# Fitting a minibinder to an ABM domain

A phenylalanine juts from a helix of the target, an ABM domain-containing protein from Eurotiales, and the starting 81-residue minibinder gathers both oily and charged side chains around its ring.

Target sequence: MSTEPVCVISIRPKEGKFTELLNFVSPTLKEIQENVAGVVHAYEFVVSGKEEVIVLERFRSNNAMFNYFNSDYHEGLVNKLLPLAQEPIDIRSSANLDQLQDWKSGSQGGHFTV

Starting binder: MTEEEIREAKRRYPRAMALAKRSYIIVLQAVNIQQLFGDEEKTKEFLRSMAKRKGIPLSEEDIEDVVRYAKWVLELRRRKQ

Modelled complex:
């Protein structure tokens, strides 16, 4: 069972908040990578030509992702993020990288929608 | 989701949609947990824990409606592939 599930988050800043969003996300991802049990990688990148930040988080197991999403720490991060971001924030998870193919195809410069 | 799908969600899963108005993140994450585990009981566990953490009273009927909504959303995504 080789599952290192991936969570992909697409964040579009509120008007005038792009720099502030980047200043929040970058150090937060470093903090996550260093301190959250079960996180393998936490990366960010900016979508070329758009005010959109993509965050990719990879976990050692489904339970690691579950525990992170279900933590006070994660809730605190969301509460700090919401004032900076347009709603809805798009969060999708995948049991493997094949499911990210649909995200990449449909989110060129956009976001996933539920 | 299209406007038609949103209207259908409101008709079919009114308790899930009411929760989403309070916190769309809870409902969105429930969909992701259902996708990740494929197990209703894991999704219910997530919802109960999140509700307790946020101080949101959820009945078992609310929780079941959210689970049904999550499965419906995942089916919609599958059909669009």
């Amino acid at each position: 069972m080789s599952t290192e599930p991936v969570c992909v988050i697409s964040i579009r800043p509120k008007e005038g908040k792009f720099t502030e969003l980047l200043n929040f996300v970058s150090p937060t991802l470093k903090e996550i990578q260093e301190n959250v049990a079960g996180v393998v990688h936490a990366y960010e990148f900016v979508v070329s030509g758009k005010e959109e930040v993509i965050v990719l988080e990879r976990f050692r197991s489904n339970n690691a992702m579950f525990n992170y999403f279900n933590s006070d720490y994660h809730e605190g991060l969301v509460n700090k993020l919401l004032p900076l971001a347009q709603e809805p924030i798009d969060i999708r998870s995948s049991a493997n990288l094949d499911q990210l193919q649909d995200w990449k195809s449909g989110s060129q410069g956009g976001h996933f929608t539920v | 989701m299209t406007e038609e799908e949103i209207r259908e969600a409101k008709r079919r899963y009114p308790r899930a949609m009411a929760l989403a108005k309070r916190s769309y993140i809870i409902v969105l994450q429930a969909v992701n947990i259902q996708q990740l585990f494929g197990d209703e009981e894991k999704t219910k566990e997530f919802l109960r824990s999140m509700a307790k953490r946020k101080g949101i009273p959820l009945s078992e009927e609310d929780i079941e409606d959210v689970v049904r909504y999550a499965k419906w959303v995942l089916e919609l995504r599958r059909r669009k592939q």

That phenylalanine is target F66. All structures and binding effects described here come from computer prediction, not from laboratory measurement. Each step edits the template, meaning the best design so far, and residues belong to the binder unless marked as the target's.

## The outskirts of the interface

Problem: Is binding lost with S23D?

Solution: No, predicted binding improves, and S23D joins the template. Neither serine nor aspartate at this loop position keeps a steady hold on the target. Elsewhere, F37 gains contact with target N63 and R53 stops packing against target N70, but these changes do not clearly explain the gain.

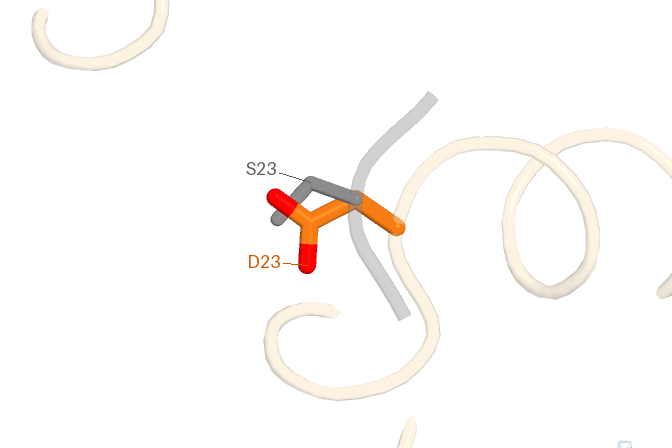
S23D, with the old side chain gray and the new one orange; target residues, blue in other close-ups, are too distant to draw. These views use one predicted model apiece and draw its polar contacts as dashes; the text follows the consensus of the predictions, so the two can differ.

Problem: How does M1I/Y69K compare with the template?

Solution: It is predicted to underperform badly, with no reliable placement on the target. M1 has no lasting contact, and Y69, in helix 5, only grazes target F112, so the contacts leave this loss unexplained.

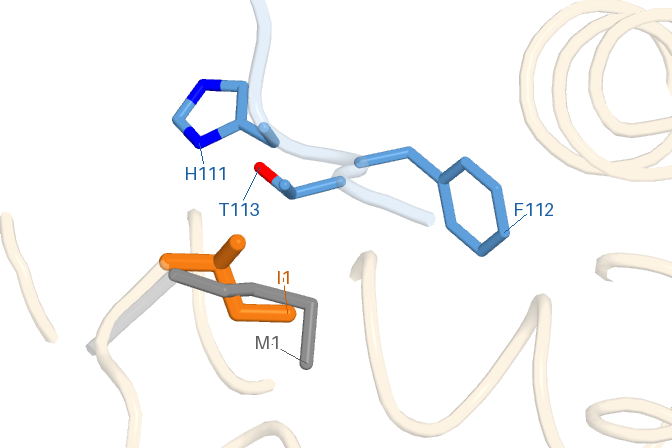
M1I with target H111, F112 and T113.

## Around target F66, F69 and N70

Problem: Were the binder to carry L36Q/F46I/R53N, how would it fare?

Solution: Likely far worse than the template, as no convincing complex emerges. In the template, L36 rests against target P5, N62 and M65, F46 covers target F66, F69 and N70, and R53 forms a salt bridge with target D72. Losing hydrophobic packing or the charge pair could each contribute.

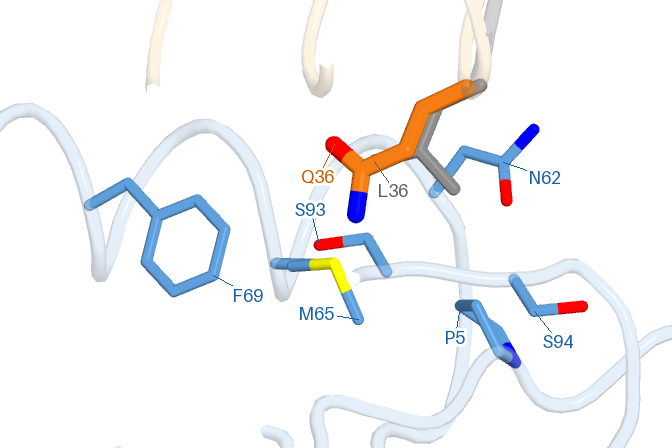
L36Q with target P5, N62, M65 and their neighbors.

Problem: Is binding lost with Q35E/K42E/F46R?

Solution: Yes, predicted binding declines sharply, and the pose becomes uncertain. Q35 only brushes target S93 and Q99, but K42 and F46, in helix 4, both lie against target F66. Reversing one charge and introducing another beside that ring may disturb the packing, though no edit is isolated.

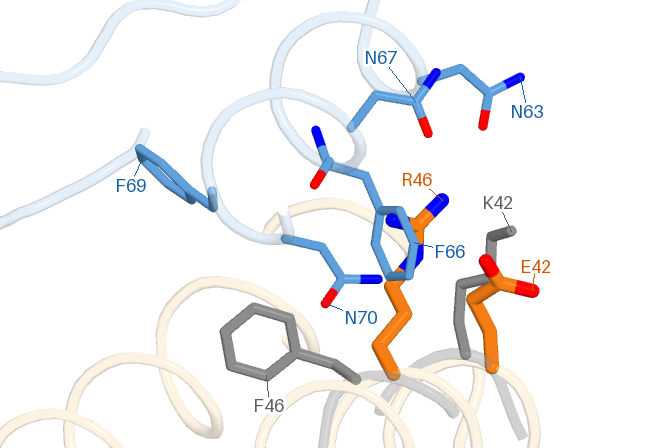
F46R and K42E with target F66, F69 and N70.

Problem: How does M17L/S49E/R77K measure up to the template?

Solution: It probably falls far short, finding no dependable pose. M17 has no steady target contact, and R77K keeps a positive charge at a position near target R92. S49 hydrogen-bonds to target N70, so the longer, charged glutamate is a plausible but unproven cause.

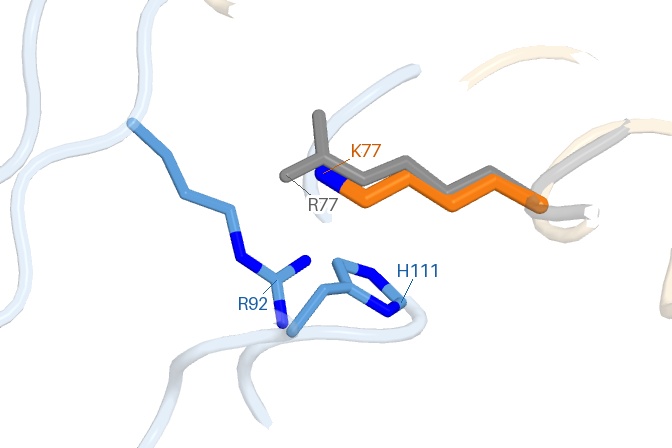
R77K with target R92 and H111.

Problem: How would the binder fare with I33L?

Solution: Likely far worse than the template. I33, in helix 3, presses against target F66, while the leucine variant cannot be placed with confidence. The two side chains share size and hydrophobicity, which suggests that the position of the branch matters here.

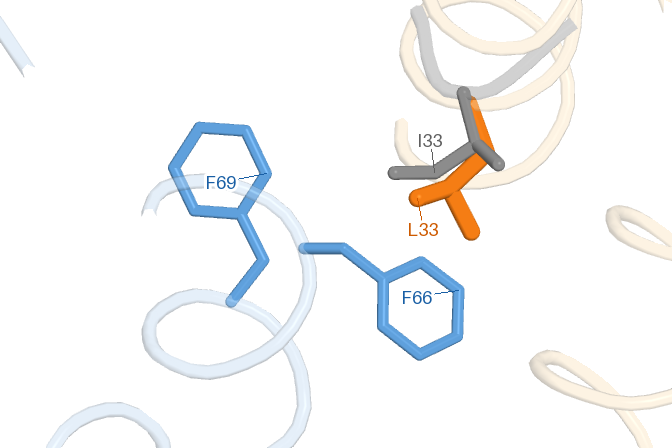
I33L with target F66 and F69.

Problem: Is binding lost with Y24P/K42I?

Solution: Yes, modelled binding drops steeply, leaving no trustworthy pose. Y24 lies against target E87, P88 and F112 and hydrogen-bonds to the backbone of target I89. Proline lacks its aromatic ring and hydroxyl, but K42I also alters a contact with target F66, so either edit could be responsible.

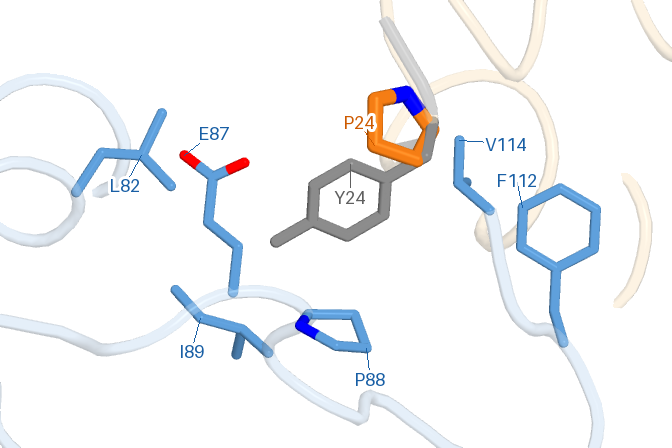
Y24P with target E87, P88, I89 and F112.

Problem: How does K42I alone compare with the template?

Solution: It probably underperforms by a wide margin, again without a settled pose. This edit is enough to explain the previous loss, leaving the effect of Y24P unknown. Lysine may suit the site because its flexible carbon chain can lie across target F66 while its charged tip stays in water.

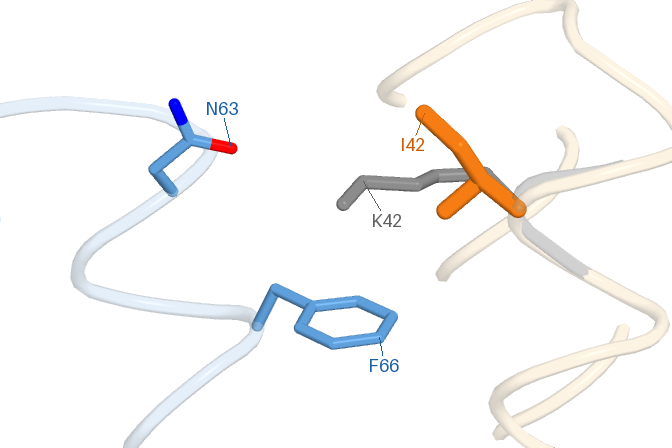
K42I with target N63 and F66.

Problem: Were the binder to carry K42V, how would it do?

Solution: Likely far worse than the template, with no reliable arrangement replacing lysine's contact with target F66. Valine, like isoleucine, is shorter than lysine, uncharged and branched next to the backbone. Reach, charge or helix stability may therefore matter more than hydrophobicity.

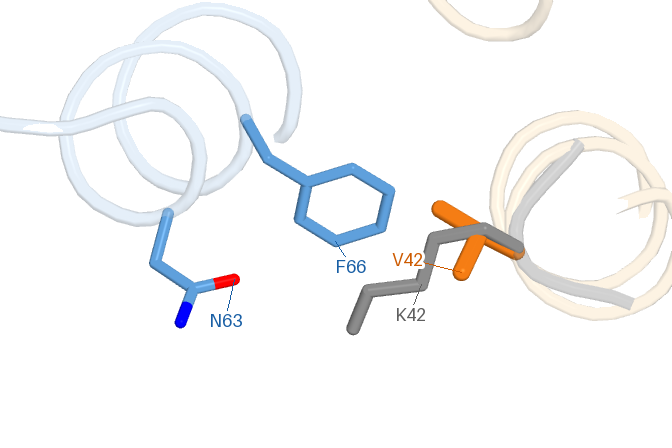
K42V with target N63 and F66.

Problem: Is binding lost with Q29I/F46A/Q81H?

Solution: Yes, computed binding falls heavily, and the binder's position is unresolved. In the template, Q29 meets target F69 and I91, while the terminal Q81 only skims target Q99. Shrinking F46 to alanine may leave a gap over target F66 and F69, although the other edits could also contribute.

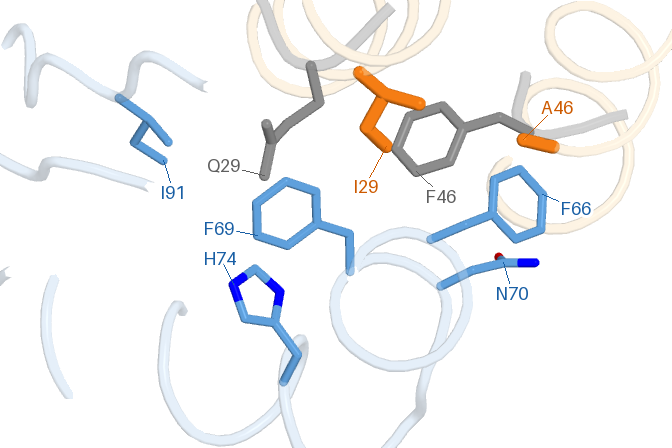
Q29I and F46A with target F66, F69, N70 and I91.

Problem: How does L36W/K42E/S49Y stand against the template?

Solution: It is expected to do far worse and yields no credible pose. Bulky rings replace the leucine beside target M65 and the serine bonded to target N70, while the charge beside target F66 is reversed. Crowding is plausible, but the effects cannot be separated.

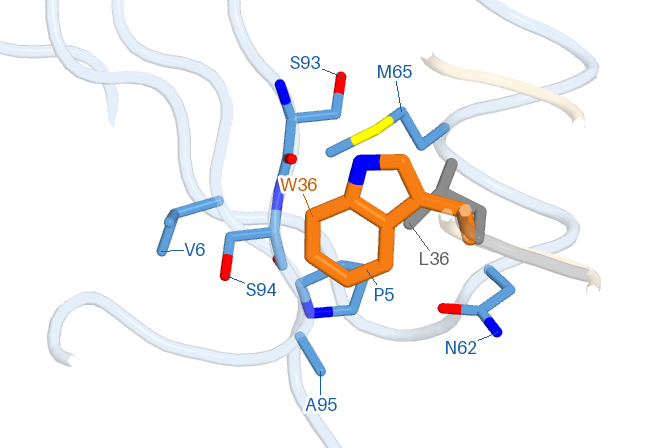
L36W with target P5, N62, M65 and S93.

## Along binder helix 3 and its neighbors

Problem: Were the binder to carry I25E, how would it fare?

Solution: Likely worse than the template, which still carries only S23D. I25 has no steady partner, whereas glutamate hydrogen-bonds to target H41 and forms a salt bridge with target R58. These contacts come in a different pose, which presumably fits less well overall.

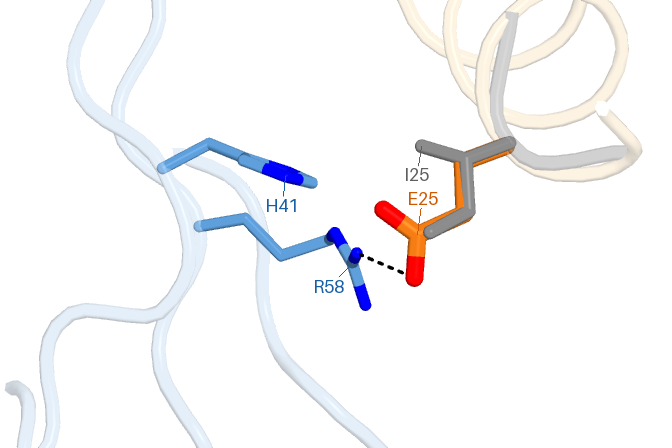
I25E with target H41 and R58.

Problem: Is binding lost with N32T/Q35N?

Solution: No, predicted binding rises greatly, and both edits enter the template. N32 hydrogen-bonds to the backbone of target strand residues I91 and S93; threonine, with its methyl group, instead nestles against target M65 and F69. Position 35 goes from a glancing touch to hydrogen bonds with the backbone and side chain of target S93.

The pair may divide the work well, one covering the oily patch and the other holding the strand, though neither is tried alone. As the pose shifts, I25 reaches target V78 and M50 reaches target N70, while Q29 leaves target I91.

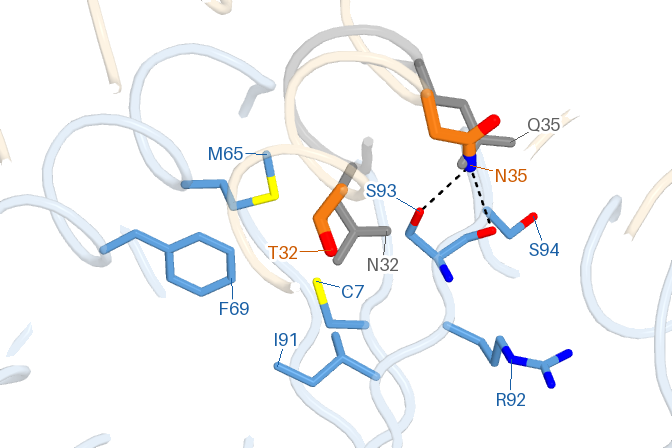
N32T and Q35N with target M65, F69, I91 and S93.

Problem: How does V31I compare with the template?

Solution: It probably matches the template and is not carried forward. Neither side chain makes steady contact with the target, so the extra carbon appears to have little to offer.

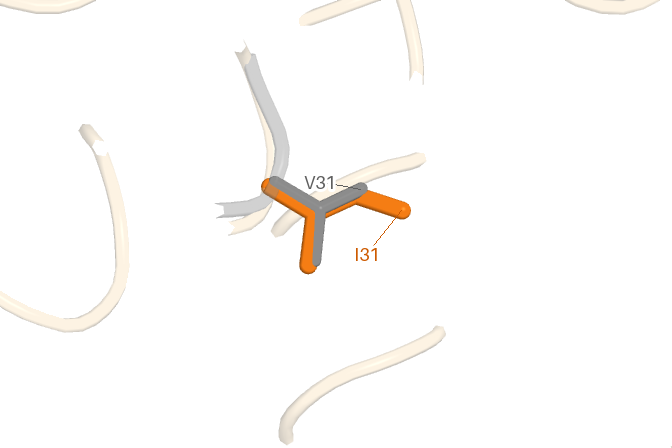
V31I, with no target residue near enough to draw.

Problem: How would the binder fare with Y24R/F46N/M50R?

Solution: Likely better than the template, and all three edits are kept. R24 trades tyrosine's packing and its hydrogen bond to target I89 for a salt bridge with target E87. N46 still touches target F66, gives up target F69 and hydrogen-bonds to target N70. Where M50 leans on target N70, R50 bonds to the backbone of target F69 and pairs with target E75.

The pose shifts again, bringing I33 onto target F69 and moving L28 from target I91 to target L82. Matching the target's acidic residues may explain the gain, but the credit belongs to the combination. An aromatic ring at position 46 is evidently dispensable in this setting.

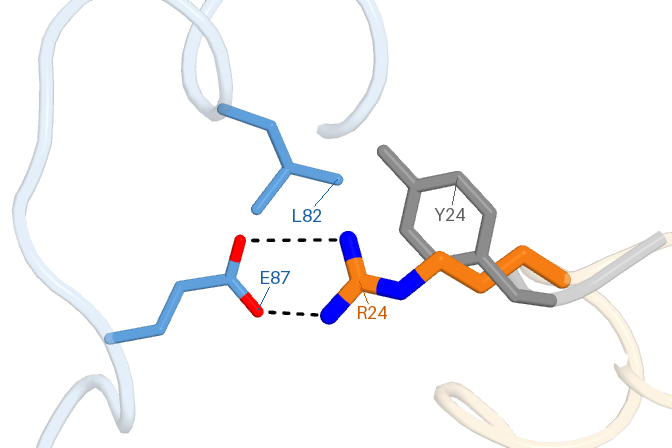
Y24R with target L82 and E87.

Problem: Is binding lost with L36H?

Solution: Yes, predicted binding declines severely, with no secure pose, so leucine stays. L36 now sits against target F69, I91 and S93, and its backbone hydrogen-bonds to target S93 and N96. Histidine's flat, polar ring probably suits this largely hydrophobic spot poorly.

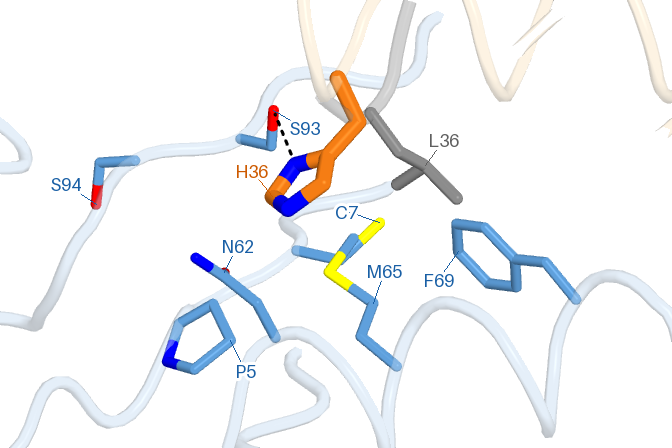
L36H with target M65, F69, S93 and their neighbors.

## The whole interface

The best design overall carries S23D/Y24R/N32T/Q35N/F46N/M50R. It is predicted to bind far better than the starting binder, with a confidently modelled interface.

Final binder: MTEEEIREAKRRYPRAMALAKRDRIIVLQAVTIQNLFGDEEKTKENLRSRAKRKGIPLSEEDIEDVVRYAKWVLELRRRKQ

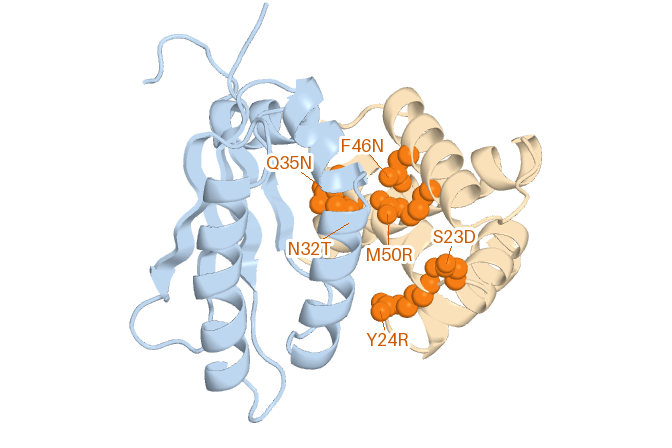
The final complex, with the target pale blue, the binder pale orange and the side chains that differ from the start as orange spheres.

The predictions favor a closely fitted, mostly hydrophobic center: T32, I33, L36 and F37 over the patch formed by target M65, F66, F69 and I91, with a long, flexible K42 beside target F66. Around it they favor short amides that form hydrogen bonds, N35 with target I91 and Q99 and N46 with target N70. At the rim they favor positive charges: R24 for target E87, R50 and K54 for target E75, and R53 for target D72. Aspartate at position 23 also helps, for no clear structural reason.

The edits tried alone argue against isoleucine or valine at 42, leucine at 33, histidine at 36 and glutamate at 25. Near the target's phenylalanines, the predictions appear to favor a specific side-chain shape, so even a conservative swap calls for caution.